# Antibody Fv variants against a DUF1491 family protein

The target was a DUF1491 family protein from Alphaproteobacteria. Its binding site consisted mainly of strands rich in acidic residues, with adjoining loops and a few helical positions.

Target sequence: MHDIQAKLLLSVQRALLGAVSSRLRAVTCRWEGVGITLRFVFDGEPADLDFEDAGIVAAEVAADFPAPWTVDEDIARLDYPDDLRPGALALWAFRRKESAMTGNPR

Starting Fv: VH: EVQLVQSGAEVKKPGESLKISCKGSGYTLSSDWIGWVRQMPGKGLEWMGDINLNNSKTYYSEKFKVQVTISADKSISTAYLQWSSLKASDTAMYYCARRAEDSIQRFEYWGQGTLVTVSS VL: DIVMTQTPLSLSVTPGQPASISCRSSQSLRDFNGKNFLHWYLQKPGQSPQLLIYEGSKRAEGVPDRFSGSGSGTDFTLKISRVEAEDVGVYYCMQGFQRPLTFGQGTKVEIK

Predicted starting complex, target first:
């Protein structure tokens, strides 16, 4: 059972190599049955390229899991500094460093 | 409140085309999956497929994959079920249903159903 | 595809008496988190289906406590402690473990 969590997180983190834009705030994930959900949260309105990149990440993750597993991407906008935690799925694969992004003292 | 409102009943002849709709309202964009469920007269429920309204990603039951087309228009929060050439065996009640906000693996909200009658 | 088998297919109950419906799946519906992806729906005459019980045992909002669900893995049971006239309809189990989503055949509950 614990192996599936590690497998999913490593798969997502590998798939994110080269796919993280400066506006991507977080990627969280979970599984239900044999369905995996990847949630991408952007700072600002997601562009067409953001949907394409999320789809590629999802496809790369799906390649690591046998049928009948499915991987579905979910794309949301939540502008900094709104709190990421209420909408986050259980597993965190990526979180943007944000304390340095405001006018607040560093 | 979440509502799913389907297009009205249809009476058609074999060979005609048809597109029925399911319009959602009263919910957030965080749960975007709409499923289609067929119920033939006097029979049980059959999952036909589902679609993500946000990106149009679509899954079909193998039984229905070549029989119907599922599509969406996210600008008006609407999913569609479409036949290019109806058969008498397509006579059924068709429901749309929305996944629960906390889980994409169950239906929580259902439309009122669209009765499709195909007869000569 | 996961095959869902309900028993009985028809049930005639005296008002106020209990009712029990069985649902069995061709493979386990328990995922790696330990949740059971088995859900129960009621379709009252002339109405759309409505969710009664989810994840085997959790009651949906607004569902009376006379409805209860139990079971795990491949064997699940829906119980109605005291059947009322408004409980008439067809009860379906559904698995949400994997696509394609599949329903049981339905159990028609009537008052005699």
């Amino acid at each position: 059972m614990h192996d599936i969590q590690a497998k999913l997180l490593l798969s997502v983190q590998r798939a994110l190599l080269g796919a993280v834009s400066s506006r991507l705030r977080a990627v969280t994930c979970r599984w239900e049955g044999v369905g995996i959900t990847l949630r991408f949260v952007f700072d600002g309105e997601p562009a067409d390229l953001d949907f394409e990149d999320a789809g590629i990440v999802a496809a790369e993750v799906a390649a690591d899991f046998p049928a009948p597993w499915t991987v579905d991407e979910d794309i949301a906008r939540l502008d900094y500094p709104d709190d990421l935690r209420p909408g986050a799925l259980a597993l965190w694969a990526f979180r943007r460093k944000e304390s340095a992004m405001t006018g607040n003292p560093r | 409140e979440v509502q799913l409102v389907q297009s009205g009943a249809e009476v058609k002849k074999p060979g005609e085309s048809l597109k029925i709709s399911c319009k959602g309202s009263g919910y957030t964009l965080s749960s975007d999956w709409i499923g289609w469920v067929r119920q033939m007269p006097g029979k049980g429920l059959e999952w036909m497929g589902d679609i993500n309204l946000n990106n149009s990603k679509t899954y079909y039951s193998e039984k229905f994959k070549v029989q119907v087309t599922i599509s969406a228009d996210k600008s008006i929060s609407t999913a569609y079920l479409q036949w290019s050439s109806l058969k008498a065996s397509d006579t059924a009640m068709y429901y749309c249903a929305r996944r629960a906000e906390d889980s994409i693996q169950r239906f929580e909200y259902w439309g009122q159903g669209t009765l499709v009658t195909v007869s000569s | 595809d996961i095959v869902m088998t309900q028993t009985p297919l028809s049930l005639s109950v005296t008002p106020g008496q209990p009712a029990s419906i069985s649902c069995r799946s061709s493979q386990s519906l328990r995922d790696f988190n330990g949740k059971n992806f088995l859900h129960w729906y009621l379709q009252k005459p002339g109405q759309s289906p409505q969710l009664l019980i989810y994840e085997g045992s959790k009651r949906a909002e607004g569902v009376p406590d006379r409805f209860s669900g139990s079971g795990s893995g491949t064997d699940f049971t829906l119980k109605i402690s005291r059947v009322e006239a408004e409980d008439v309809g067809v009860y379906y189990c559904m698995q949400g473990f994997q696509r394609p989503l599949t329903f049981g055949q339905g159990t028609k509950v009537e008052i005699k």

All structures and binding changes were predicted computationally, with no laboratory measurement. Each round mutated the reference, meaning the best design so far, and was compared with it. Numbering is sequential along each chain. Antibody residues are labelled VH or VL, and unlabelled residues belong to the target.

## 1. VH S30Q

VH Ser30, in CDR-H1, only grazed target Arg39 and Asp74. Mutation to glutamine was predicted to be harmless but no improvement, so the reference stood. The longer side chain also brushed Ala76 and Gly87, probably too lightly to matter.

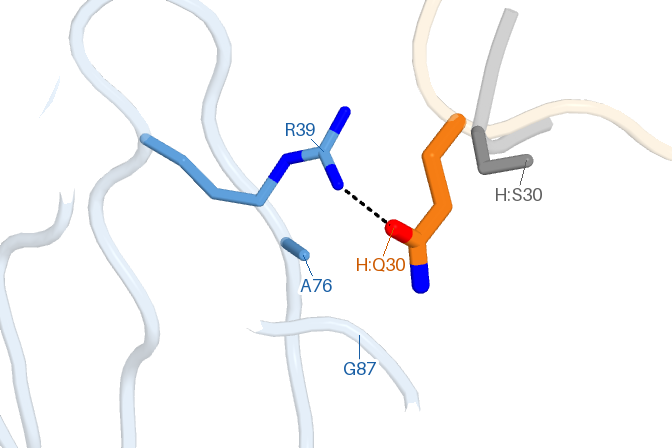
VH S30Q near Arg39, Ala76 and Gly87, with the old side chain in gray, the new one in orange and target residues in blue. The close-ups each come from a single predicted structure, whose polar contacts are dashed; the discussion ignores those that don't recur across predictions.

## 2. VL F32D

VL Phe32, in CDR-L1, rested against Ile4, Trp31 and Trp69. The predicted effect of aspartate was neutral, and it was not kept. It retained contact with Ile4 and Trp31 but not Trp69, while VH gained hydrogen bonds to Val71 and Glu73 and lost contacts with Asp72. These changes may have offset one another.

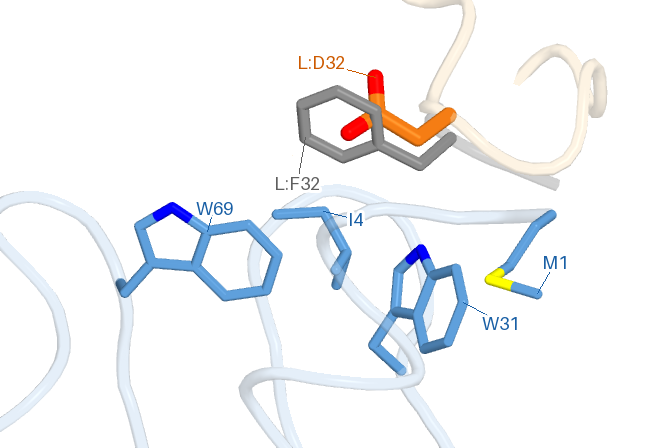
VL F32D with target Ile4, Trp31 and Trp69.

## 3. VH I104R and VL N33M

The backbone of VH Ile104, in CDR-H3, hydrogen-bonded to Glu32. VL Asn33 lay against Trp31 and bonded to its backbone. Together, the mutations were expected to hurt greatly. VH Arg104 kept the backbone bond, but VL Met33 left Trp31 for Met1, and VL Phe32 lost Trp69. Methionine's lack of a hydrogen-bonding amide may have contributed, although neither mutation was tested alone.

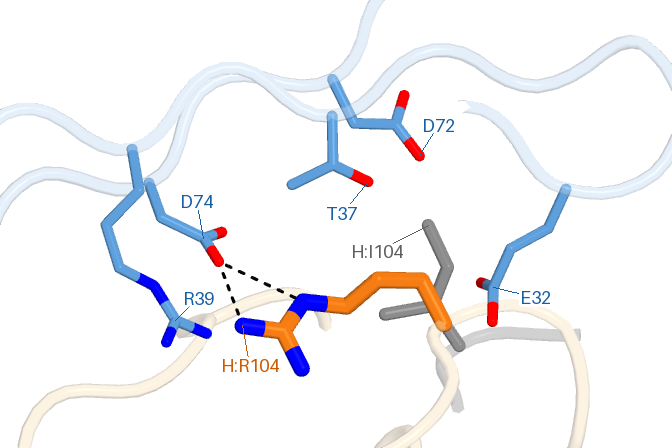
VH I104R with target Glu32, Thr37, Arg39, Asp72 and Asp74.

## 4. VH S30K, VH Y59H and VL F97D

VH Ser30 was peripheral, whereas VH Tyr59 contacted Thr70 and hydrogen-bonded to Asp72. VL Phe97, in CDR-L3, covered Gly33 and Val34 and shared a backbone hydrogen bond with the latter. The predicted effect was strongly negative. The antibody could not be placed reliably, so the loss of two aromatic contact residues was only a possible cause.

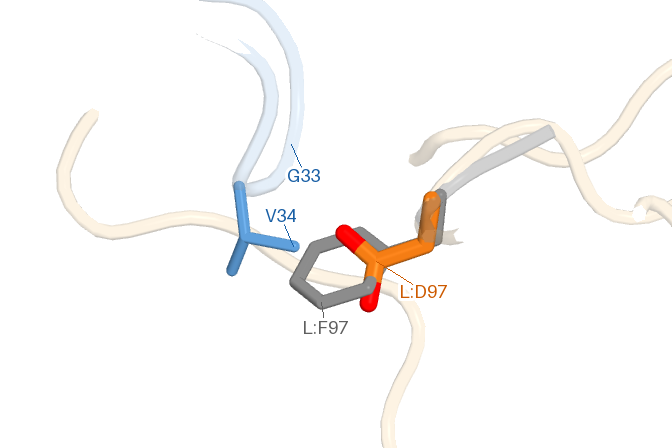
VL F97D beside target Gly33 and Val34.

## 5. VH N55F, VL D31Y and VL N33S

VH Asn55 lightly touched Glu73, while VL Asp31 and VL Asn33 hydrogen-bonded to the backbones of Gly33 and Trp31, respectively. This combination was predicted to be very harmful. No dependable binding geometry emerged. The CDR-L1 bonds may have required polar side chains of a particular length, which tyrosine exceeds and serine falls short of.

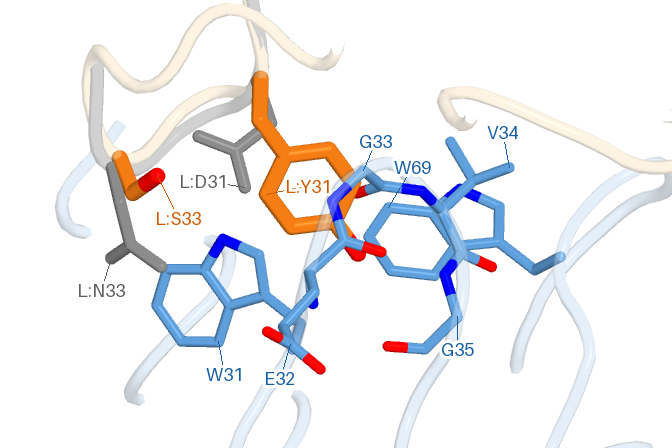
VL D31Y and VL N33S, overlaid on the reference pose, near target Trp31, Glu32, Gly33 and Val34.

## 6. VH N54Q and VL K35T

VH Asn54, in CDR-H2, just reached Phe51 and Ile75, and VL Lys35 made no stable target contact. The pair was expected to help, and the variant became the reference.

VH Gln54 lay against Ile75 and hydrogen-bonded to its backbone, while VL Thr35 still made no stable contact. Hydrogen bonds also formed from VH Ser31 to Asp74 and from VH Asn52 and VH Asn55 to Glu73, although Asp72 lost its salt bridge to VH Lys57 and its packing with VH Tyr59. Glutamine's extra methylene plausibly brought the amide within reach of the strand, but the two mutations were not separated.

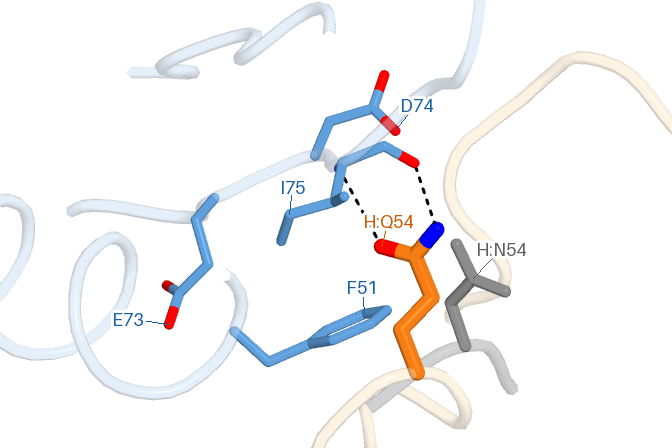
VH N54Q with target Phe51, Glu73, Asp74 and Ile75.

## 7. VH I104N

In the new reference, VH Ile104 bonded to Glu32 through its backbone and leaned on Asp72. The predicted effect of asparagine was positive, and it was carried forward. The backbone bond persisted, and a hydrogen bond to Thr37 replaced the Asp72 contact. A small amide probably suited this polar surface better than a hydrocarbon did.

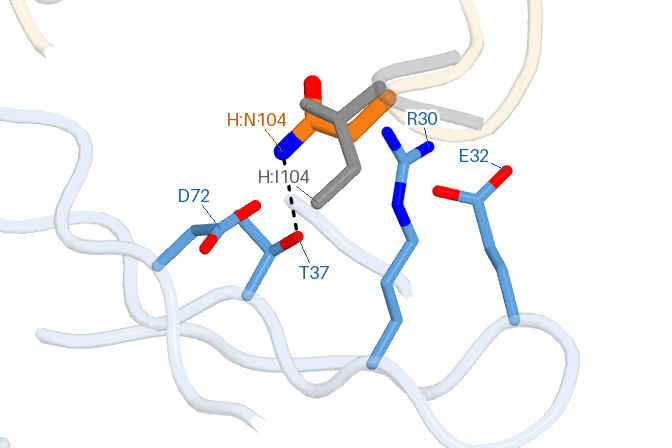
VH I104N among target Arg30, Glu32, Thr37 and Asp72.

## 8. VL F37R

The ring of VL Phe37, in CDR-L1, lay over Glu32 and Gly33. Arginine was predicted to be highly harmful. Despite the nearby acid, it found no lasting contact, and the antibody shifted. Packing by VH Gln105 and VL Asp31 was lost, as was the bond from VL Asn33 to Trp31. A flat ring apparently served this spot better than a complementary charge.

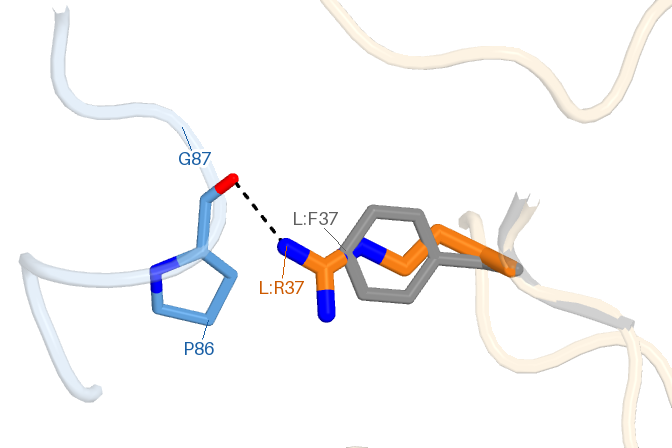
VL F37R near target Pro86 and Gly87, with the reference antibody overlaid on the variant's pose.

## 9. VH Q54V and VL D31I

VH Gln54 contacted Phe51 in the current reference, and VL Asp31 sat against Gly33, bonding to its backbone. The two mutations were expected to hurt severely. The antibody adopted a different pose, with VH Val54 grazing Gly87 and VL Ile31 meeting Ile4 and Trp69. Neither new side chain can hydrogen-bond, which may have left the original orientation poorly anchored.

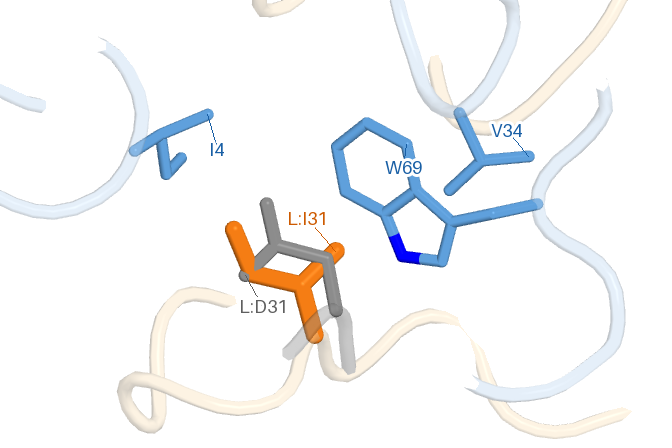
VL D31I near target Ile4, Val34 and Trp69, with the reference antibody overlaid on the variant's pose.

## 10. VH K57R, VH S103A and VL N33Y

VH Lys57 formed a salt bridge with Glu73 and bonded to the Val71 backbone. VH Ser103 hydrogen-bonded to Glu32, and VL Asn33 to Trp31. The predicted effect was large and negative. The complex was too uncertain to assign contacts. Removing the serine hydroxyl and crowding Trp31 with tyrosine were both possible causes.

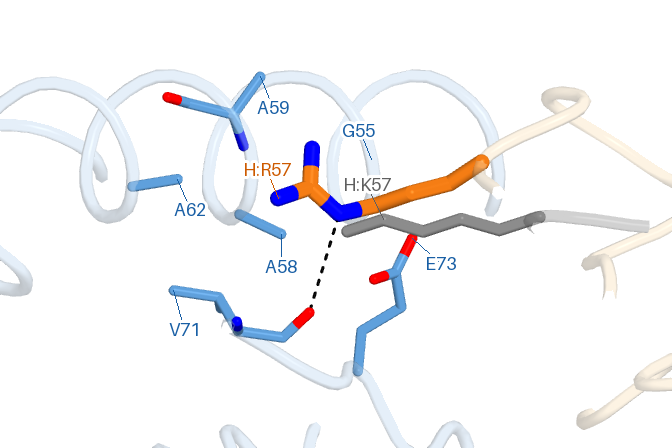
VH K57R with target Ala58, Val71 and Glu73.

## 11. VH S30G, VH S31K and VL F97M

VH Ser30 now touched Ala76, and VH Ser31 contacted Asp74 and bonded to the Glu73 backbone. VL Phe97 still covered Gly33 and Val34. Mutating all three was predicted to be very harmful. None of the replacements held a stable contact, the pose moved, and interactions with Arg30 and Trp31 were lost. Both antibody chains seemed to have lost support, so no single mutation could be blamed.

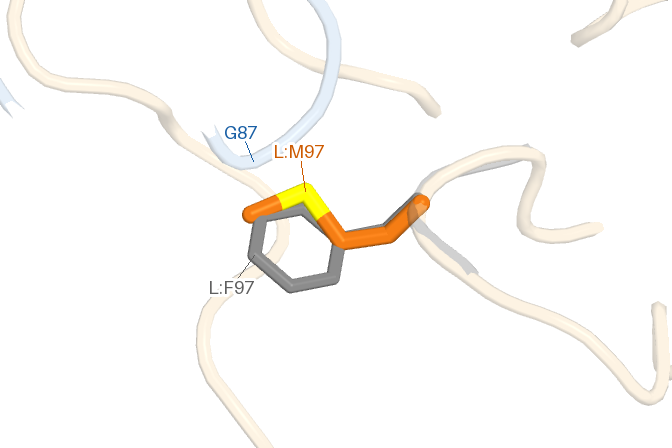
VL F97M near target Gly87, with the reference antibody overlaid on the variant's pose.

## 12. VL F97Q

VL Phe97, on the loop containing Gly33 and Val34, was mutated alone. Glutamine was expected to hurt substantially. It preserved the Gly33 contact and the backbone bond but no longer packed against Val34. This suggested that nonpolar contact between the ring and the valine mattered beyond the backbone pairing.

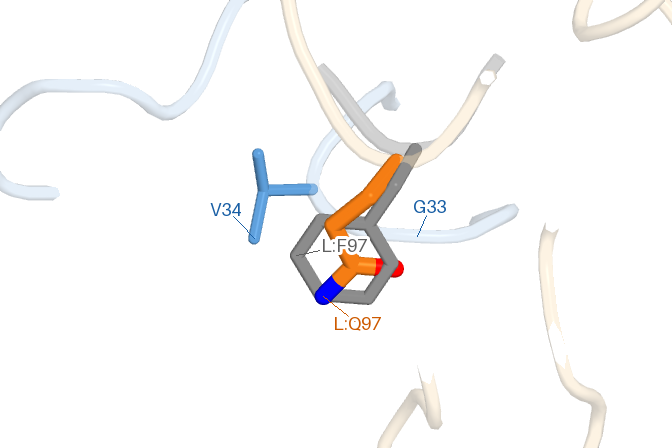
VL F97Q beside target Gly33 and Val34.

## 13. VH D102Q and VH Q105H

In CDR-H3, the backbone of VH Asp102 bonded to Arg30, while VH Gln105 lay against Glu32 and bonded to its backbone. The predicted effect was negative. VH Gln102 kept its bond, but VH His105 only skimmed Glu32 and Gly35. Either the looser contact with Glu32 or the removal of a negative charge near Arg30 could have been responsible.

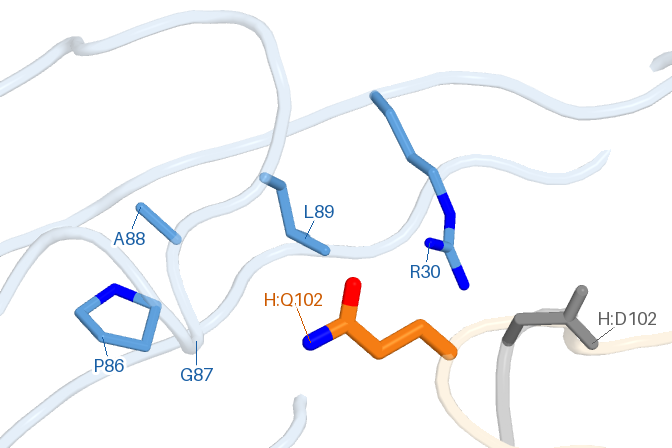
VH D102Q with target Arg30 and the segment from Pro86 to Leu89.

## 14. VH S30T, VH W33R and VH Q105T

VH Ser30 touched Ala76, VH Trp33 in CDR-H1 rested on Asp72, and VH Gln105 engaged Glu32. The set was predicted to be helpful, and all three mutations entered the reference.

VH Arg33 formed a salt bridge with Asp72, and VH Thr30 stayed on Ala76. VH Thr105 remained against Glu32 without the hydrogen bond, suggesting that this bond was dispensable. Elsewhere, VL Phe32 lost Trp69, and VH Arg99 approached the like-charged Arg30. Pairing the Asp72 charge was a plausible source of the gain, though no variant isolated it.

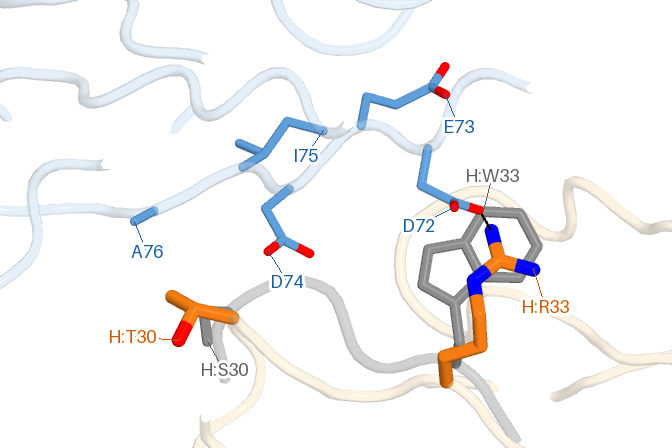
VH S30T and VH W33R along the target strand from Asp72 to Ala76.

## 15. VL F32M and VL F97A

VL Phe32 contacted Ile4 and Trp31, and VL Phe97 covered Gly33 and Val34. Replacing both rings was expected to hurt. VL Met32 kept both partners and added Met1, whereas VL Ala97 retained only its backbone bond. Given rounds 2 and 12, lost packing at VL position 97 was the likelier cause.

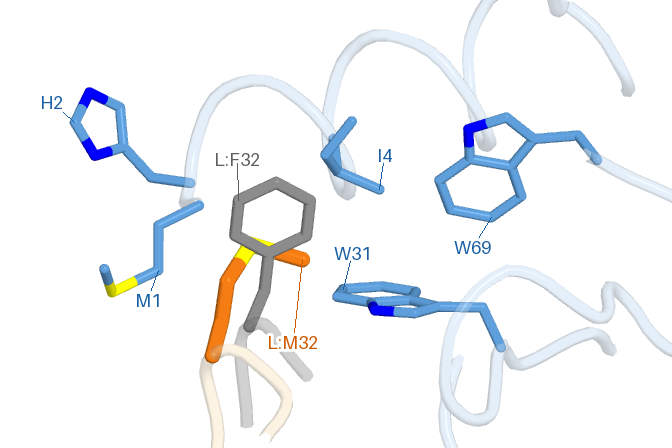
VL F32M with target Met1, Ile4, Trp31 and Trp69.

## 16. VH R106Y, VL F32D and VL F37L

VH Arg106 had no consistent target contact. VL Phe32 lay against Ile4 and Trp31, and VL Phe37 against Glu32 and Gly33. The predicted effect was sharply negative, and no reliable pose was obtained. Because VL F32D had been neutral in an earlier background, loss of the VL Phe37 ring or an indirect effect of VH R106Y seemed more likely explanations.

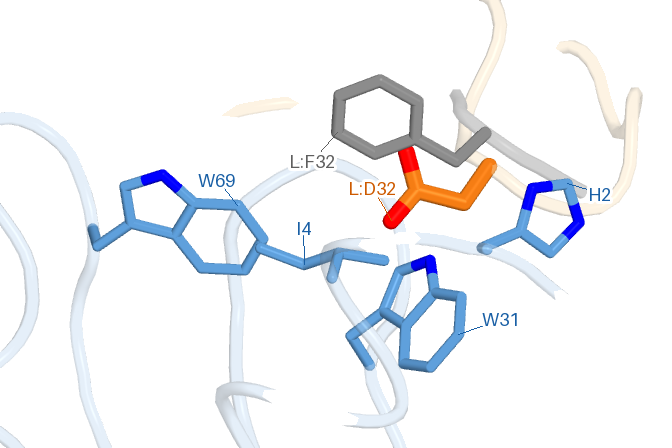
VL F32D, overlaid on the reference pose, near target His2, Ile4, Trp31 and Trp69.

## Final design and interface preferences

The best design came from round 14 and was predicted to bind far better than the starting Fv. It carried VH S30T, W33R, N54Q, I104N and Q105T, together with VL K35T. Its interface was modelled with confidence, although like charges remained close between VH Arg99 and Arg30 and between VL Glu55 and Glu32.

Final Fv: VH: EVQLVQSGAEVKKPGESLKISCKGSGYTLTSDRIGWVRQMPGKGLEWMGDINLQNSKTYYSEKFKVQVTISADKSISTAYLQWSSLKASDTAMYYCARRAEDSNTRFEYWGQGTLVTVSS VL: DIVMTQTPLSLSVTPGQPASISCRSSQSLRDFNGTNFLHWYLQKPGQSPQLLIYEGSKRAEGVPDRFSGSGSGTDFTLKISRVEAEDVGVYYCMQGFQRPLTFGQGTKVEIK

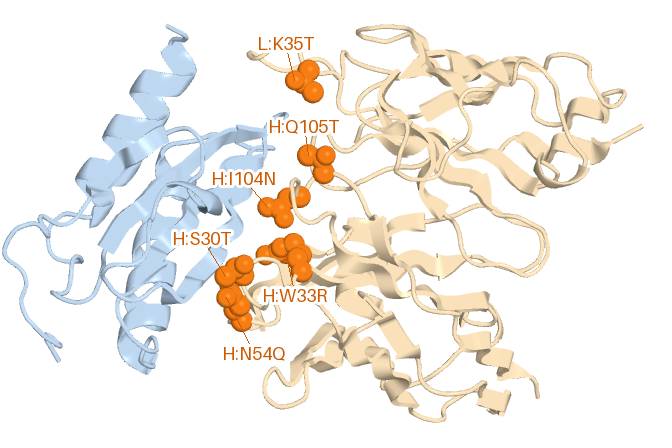
The final complex, with the target in pale blue, the antibody in pale orange and side chains that differ from the start as orange spheres.

Along the target's strands, the predictions favored polar and basic residues. VH Arg33 and VL Arg99 paired with Asp72, and VH Lys57 with Glu73, while VH Tyr59 and VH Gln54 bonded to the strand backbone. A small amide at VH position 104, reaching Thr37, was the only gain traced to a single mutation.

Around Gly33 and Val34, the predictions favored aromatic rings at VL positions 37 and 97 and, on the evidence of combined mutations only, the short polar VL Asp31 and VL Asn33. VH position 30 and VL position 32 were more tolerant. The main changes to avoid were charged, polar or smaller replacements for those two rings, and bulky or nonpolar substitutes for the CDR-L1 residues that bonded to the target's backbone.